Nanobody substitutions against prefoldin subunit alpha

The target is prefoldin subunit alpha from Candidatus Pacearchaeota.

Target sequence: MKEKNEIDAEKIFQLKLFEKRINELQQQIQVIEEKINEIEYLKNGLDEIENSNDKEILSQIGPGIFVKTKLIENKKVFVDIGSKNICEKSIEEAKEFLTRQIKKIRDVREELVEEIEKIIKNLQEGKF

Starting nanobody: EVQLVESGGGLVQAGGSLRLSCVASGITLNRYENAWYRQPPGNERDWVATIKGDDTSPADSVKGRFTVSRDNAKNTLYLQMNSLEPEDTATYYCWDDLLMIWGQGTLVTVSS

Predicted starting complex, target first:
């Protein structure tokens, strides 16, 4: 009786740990999916810059405050991507870099999903 | 949501040591590549050291003095700085390559 109650309490504790871990993994997946959307939106913005033909644009300088600017250069951008100082890239090079970044992020997402699947399998087996 | 938070900076005498920490929340640091950068006062941001998997690569200027490491259980990136010189004075930043994000930085001041 006492030994069974201790085993039941241990099972409940383990279930709570697994639930917490799954929630953490799901939150990480959500962050990663939002990053993918952000990067895809950025790629679309690069196309708009390339097509701007010296047009005036509104540039945000703070929350809700914009200034009118004119593009000086619409064939190259400067990218802050780690490992080195800010790098100048053509629009096409920047898009290729962002596409590779999306691939890395999708691979991490797949690993997180696989981890969730392993936890669920362990929960199912531990309920024998 | 996702944040990188550096700590461990401060004032230290030349020849001394410091260990910087970068704690990640909302993401796991061990997925790909992390790095330390620094920005000396009035200068551009410079690369310090990178860790990718188990492989580390220090910049020539800090090779043999600084060591980058990662503790996956604590989701924390470290920079061990030994034999500090006044030229090492800078704000040190943590970088995550996967999400392309920076931390807020921690100031290291090395006095003579």
């Amino acid at each position: 009786m006492k030994e069974k109650n201790e085993i039941d309490a241990e099972k409940i504790f383990q279930l709570k740990l697994f639930e917490k871990r799954i929630n953490e993994l799901q939150q990480q997946i959500q962050v990663i999916e939002e990053k993918i959307n952000e990067i895809e939106y950025l790629k679309n913005g690069l196309d708009e810059i390339e097509n701007s033909n010296d047009k005036e644009i509104l540039s945000q300088i703070g929350p809700g405050i914009f200034v009118k600017t004119k593009l000086i250069e619409n064939k190259k951008v400067f990218v802050d991507i780690g490992s080195k100082n800010i790098c100048e890239k053509s629009i096409e090079e920047a898009k290729e870099f962002l596409t590779r970044q999306i691939k890395k992020i999708r691979d991490v997402r797949e690993e997180l999903v696989e981890e969730i699947e392993k936890i669920i399998k362990n929960l199912q087996e531990g309920k024998f | 949501e996702v944040q990188l938070v550096e700590s461990g900076g401060g004032l230290v005498q030349a020849g001394g040591s410091l260990r910087l920490s970068c704690v990640a929340s909302g993401i796991t640091l061990n997925r790909y590549e992390n790095a330390w950068y620094r920005q000396p006062p009035g200068n551009e941001r410079d690369w310090v050291a990178t860790i990718k998997g188990d492989d580390t690569s220090p910049a020539d200027s800090v090779k043999g003095r600084f060591t980058v490491s990662r503790d996956n259980a604590k989701n924390t990136l470290y920079l061990q700085m030994n034999s500090l010189e006044p030229e090492d004075t800078a704000t040190y930043y943590c970088w995550d390559d996967l999400l392309m994000i920076w931390g807020q930085g921690t100031l290291v001041t090395v006095s003579s």

All structures and effects on binding here are computed predictions, not measurements.

Q: Would ordering Asp97→Ser with Ile101→Leu give me a better binder?

A: No, a worse one is predicted. Ser97 keeps the backbone hydrogen bond to target Gln101 but loses the salt bridge to target Lys104, probably the main cost. Leu101 gives up only a glancing contact.

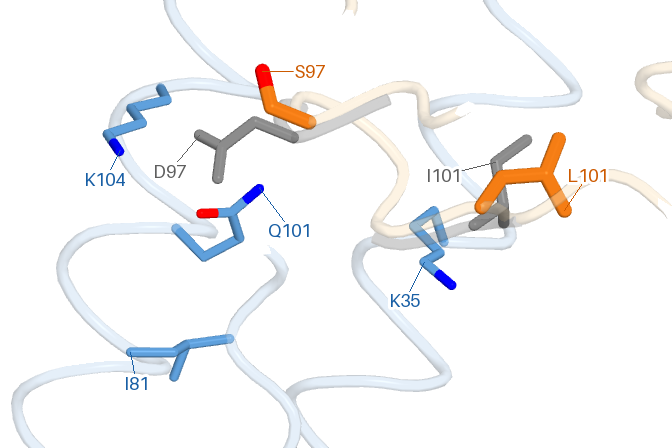
Asp97→Ser and Ile101→Leu appear with old side chains gray, new ones orange, and target residues, including Lys35, Gln101 and Lys104, blue. Here and below, any dashes link polar atoms that lie close in one sampled model; the text follows the consensus of the predictions, so the two can differ.

Q: Would Gly26→Asp, Arg31→Lys and Leu99→Glu tighten or loosen the predicted grip?

A: Loosen it greatly. Arg31 originally pairs with target Glu111 and Glu115, while Leu99 rests against target Lys35. The mutant cannot be placed reliably, so its contacts are unknown.

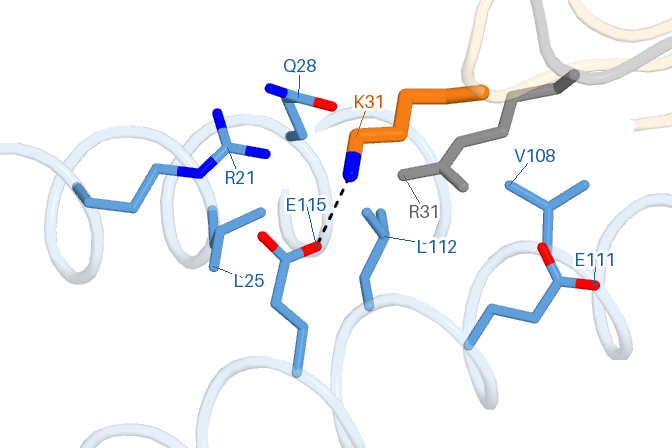
Arg31→Lys is shown with target Glu111, Leu112 and Glu115.

Q: Are Arg31→Tyr, Asp97→Tyr and Ile101→Tyr a help, a hindrance, or neither?

A: A large predicted hindrance. Tyrosines cannot supply the salt bridges of binder Arg31 and Asp97, but without a trustworthy model of the complex, the cause stays uncertain.

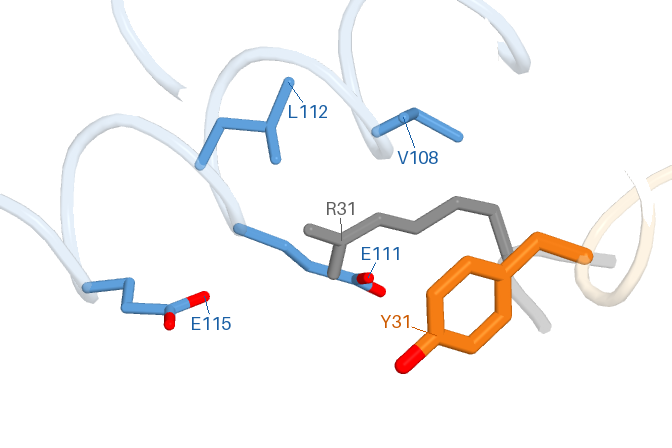
Arg31→Tyr is shown with target Val108, Glu111, Leu112 and Glu115.

Q: Judge the Tyr32→Phe, Asp55→Asn mutant: does predicted binding drop?

A: No, it holds about steady. Neither position consistently touches the target before or after, though binder Ile27 gains contact with target Gln28. Neither substitution is kept.

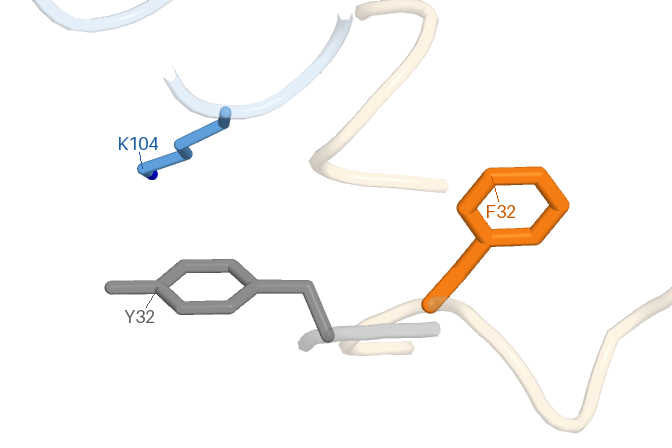
Tyr32→Phe is shown with target Lys104.

Q: Should I expect Tyr32→Gln with Met100→Thr to leave binding intact, or change it?

A: Expect a change for the worse. Met100 nestles against target Ile39, Phe97 and Gln101, whereas the shorter, polar threonine hydrogen-bonds to target Lys35. Lost hydrophobic packing is the likely cause, since binder position 32 makes no lasting contact either way.

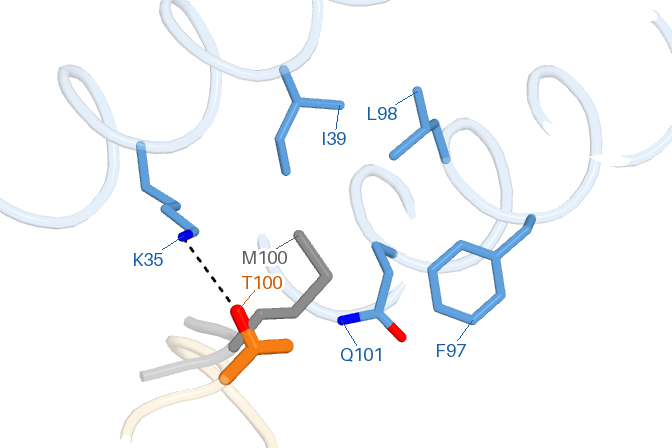
Met100→Thr is shown with target Lys35, Ile39, Phe97 and Gln101.

Q: Is Arg31→Ile with Tyr32→Met an upgrade?

A: No, more of a predicted sidegrade, and it is not kept. Arg31's salt bridges disappear, but both new side chains meet target Val108, and Met32 also reaches target Lys104. The new packing may offset the lost charge pairing.

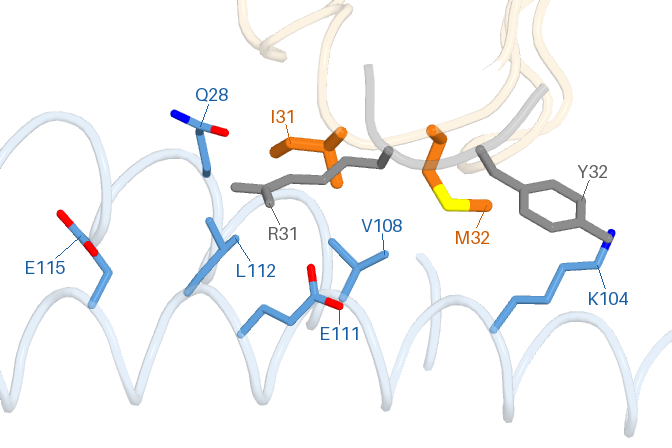
Arg31→Ile and Tyr32→Met are shown with target Lys104, Val108, Glu111 and Glu115.

Q: Would Leu98→Phe with Ile101→Leu give me a better binder than I have now?

A: No, a worse one is predicted. Phe98 retains target Ile105 and Val108 and adds Ile32, but loses target Lys104 and the backbone bond to Gln101. Binder Arg31 also parts from target Leu112 and Glu115, suggesting that the ring shifts the fit. Leu101 makes no regular contact.

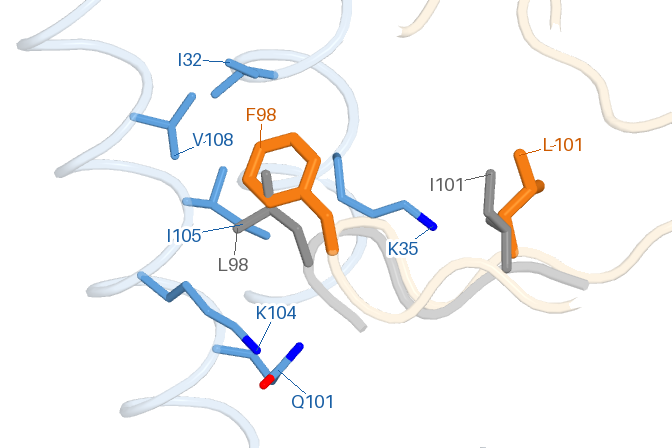
Leu98→Phe and Ile101→Leu are shown with target Ile32, Gln101, Ile105 and Val108.

Q: Would Asp97→Lys, Leu99→Gln and Met100→Leu tighten or loosen the modelled grip?

A: Loosen it sharply. No dependable arrangement emerges. Lys97 may repel target Lys104, the aspartate's former partner, while the other substitutions may disturb packing on target Lys35, Ile39 and Phe97.

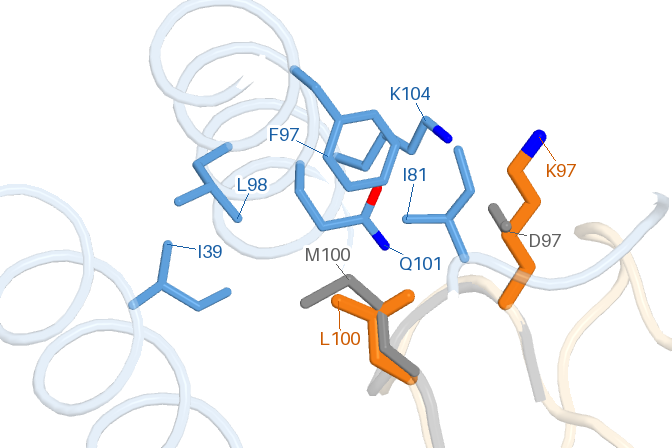
Met100→Leu and Asp97→Lys are overlaid on the earlier pose with target Ile39, Phe97 and Lys104.

Q: What is the verdict on Arg31→Tyr with Ser57→Asp: help, hindrance, or neither?

A: A predicted help, and this mutant becomes the working design. Tyr31 gives up arginine's salt bridges but lies against target Val108 and Leu112 and hydrogen-bonds to target Glu115. A ring tipped with a hydroxyl plausibly suits this hydrophobic patch with its acidic rim. Asp57 has no stable target partner.

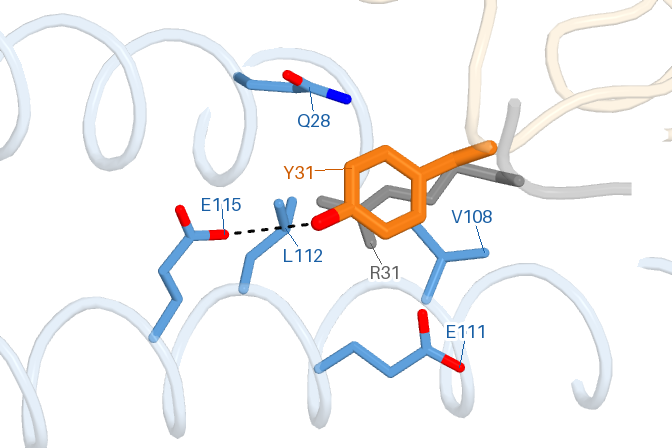
Arg31→Tyr is shown with target Val108, Leu112 and Glu115.

Q: Judge the Gly26→Pro, Gly53→Lys mutant: does predicted binding drop?

A: No, it climbs, and both join the working design. Neither new residue holds the target steadily, so direct contacts do not explain the gain. Proline may stiffen its loop: binder Ile27 now meets target Gln27 and Val31, and binder Asn30's backbone bonds to target Gln28 as binder Thr28 lets go.

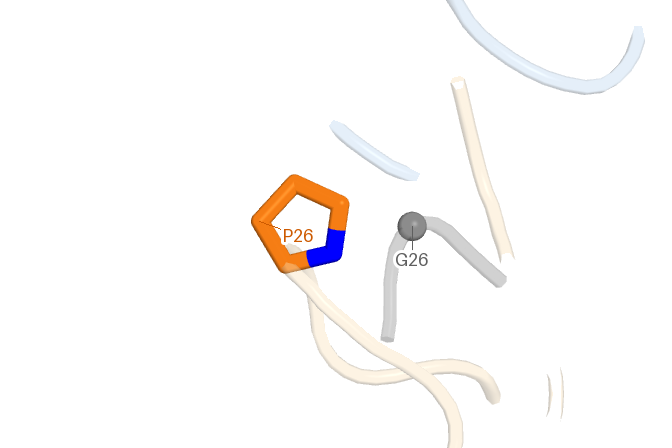
Gly26→Pro is shown with the old binder overlaid on the new pose.

Q: Should I expect Asn30→Thr with Leu98→Trp to change binding?

A: Expect a large change for the worse. Thr30 preserves the hydrogen bonds to target Gln28, though not the packing. Trp98 touches target Ile32 and Ile105 but loses Gln101, Lys104 and Val108, probably because it is too bulky for leucine's place.

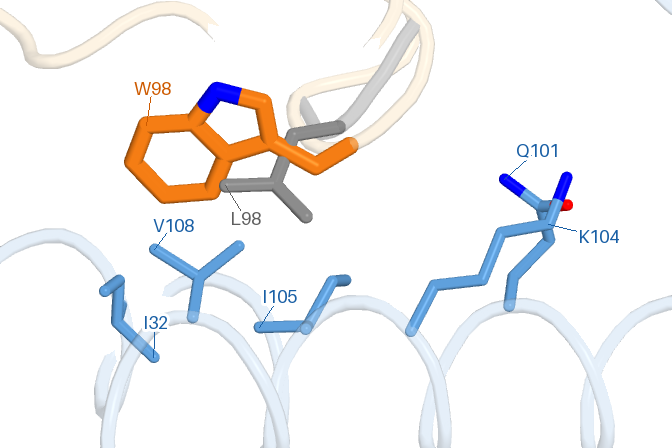
Leu98→Trp is shown with target Ile32, Gln101, Lys104, Ile105 and Val108.

Q: Are Ile27→Thr, Asn30→Trp and Tyr32→Val an upgrade?

A: No, a predicted sidegrade, which is set aside. Trp30 abandons target Gln28, and Val32 only grazes target Val108. Thr27 trades target Val31 for Gln28, which may partly compensate.

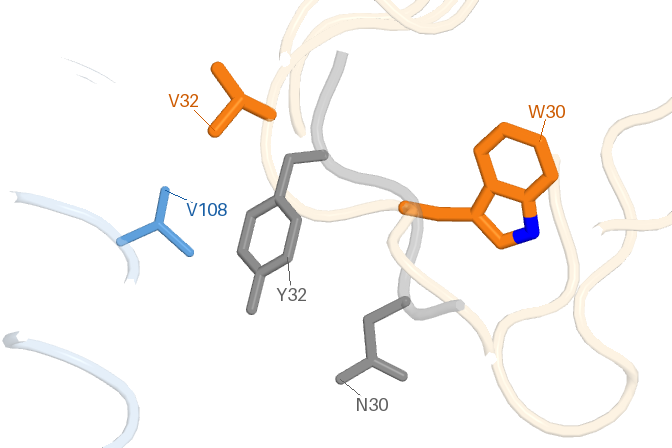
Asn30→Trp and Tyr32→Val are shown with target Val108, the old binder overlaid on the new pose.

Q: Would ordering Asn30→Gln with Tyr32→Phe give me a better binder?

A: No, a worse one is predicted. Gln30 loses the bonds to target Gln28, and Phe32 moves from target Val108 to Ile32. The Trp30 mutant tolerates losing those bonds, so wider shifts may matter, including binder Val2 and Leu99 leaving target Val31.

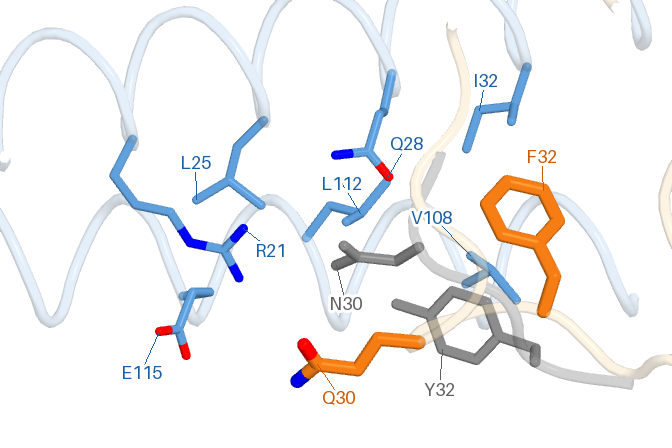
Asn30→Gln and Tyr32→Phe are shown with target Arg21, Gln28, Ile32 and Val108.

Q: Would Thr28→Glu, Tyr32→Phe and Leu98→Asp tighten or loosen the predicted grip?

A: Tighten it, and all enter the working design. Where threonine only brushes target Gln28, Glu28 hydrogen-bonds to it and forms a salt bridge with target Arg21, despite the like charge of nearby Glu24. Asp98 sheds target Gln101 and Val108 but pairs with Lys104, while Phe32 spans target Ile32 and Val108. The new charge pairs plausibly drive the gain.

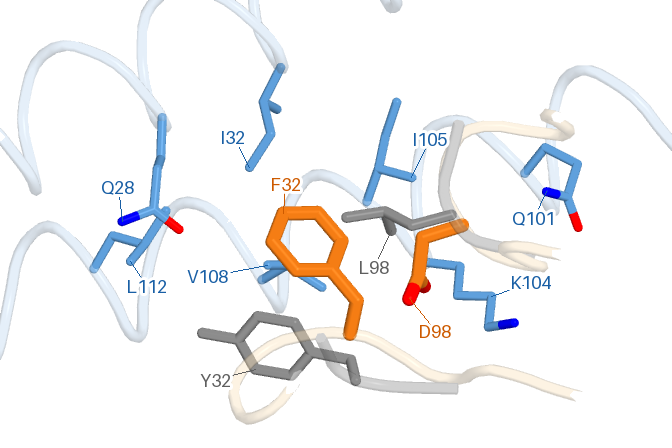
Leu98→Asp and Tyr32→Phe are shown with target Ile32, Lys104, Ile105 and Val108.

Q: Do Tyr31→Val, Phe32→His and Asp98→Glu help, hinder, or neither?

A: They are predicted to hinder. The small valine loses tyrosine's contacts with target Arg21, Leu25, Leu112 and Glu115. His32 releases target Ile32, and the longer Glu98 touches target Lys104 without a salt bridge. Any of these could contribute.

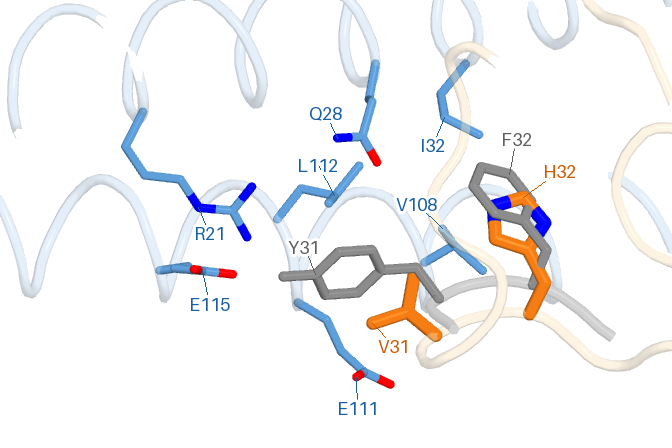
Tyr31→Val and Phe32→His are shown with target Arg21, Ile32, Val108 and Leu112.

Q: Judge the Tyr31→Trp, Glu33→Tyr, Asp97→Glu mutant: does predicted binding drop?

A: Yes, steeply. In the working design, Glu33 and Asp97 both pair with target Lys104, and Tyr31 hydrogen-bonds to target Arg21. Disturbing these may be responsible, but the mutant's placement is too uncertain to tell.

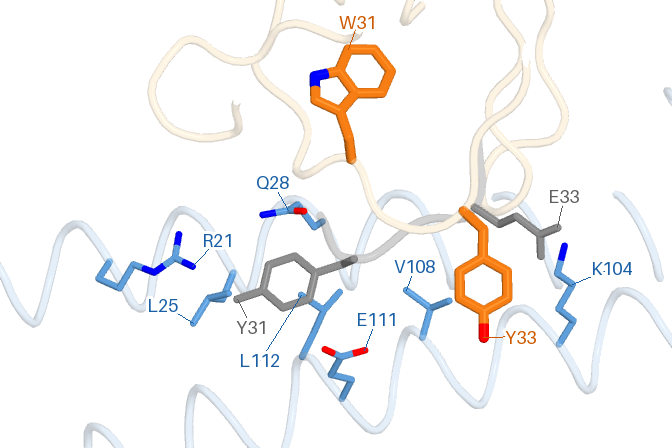
Tyr31→Trp and Glu33→Tyr are overlaid on the earlier pose with target Arg21, Lys104 and Leu112.

The best design carries Gly26→Pro, Thr28→Glu, Arg31→Tyr, Tyr32→Phe, Gly53→Lys, Ser57→Asp and Leu98→Asp. Its interface is confidently modelled, and it is predicted to bind far better than the starting nanobody.

Final sequence: EVQLVESGGGLVQAGGSLRLSCVASPIELNYFENAWYRQPPGNERDWVATIKKDDTDPADSVKGRFTVSRDNAKNTLYLQMNSLEPEDTATYYCWDDDLMIWGQGTLVTVSS

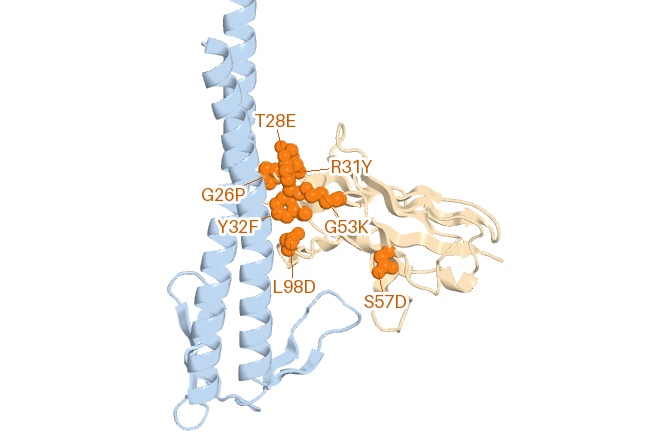
The final complex shows the target in pale blue, the binder in pale orange and the substituted side chains as orange spheres.

The predictions favor acidic binder residues facing the target's positive charges: Glu33, Asp97 and Asp98 around Lys104, and Glu28 beside Arg21. Conversely, binder Lys53 pairs with target Glu111. They also favor the binder's Tyr31 and Phe32 rings over target Leu25, Ile32, Val108 and Leu112, its Leu99 against target Val31 and Lys35, and its flexible, hydrophobic Met100 against target Ile39 and Phe97. Binder Tyr37, Glu44, Arg45, Trp95 and Trp102, never varied here, hold the target loop from Asp80 to Asn85.

Because the substitutions come in groups, their individual effects remain inferences. On that basis, the predictions argue against replacing the binder's Asp97, putting large aromatic rings at its position 98, or making its positions 99 and 100 polar.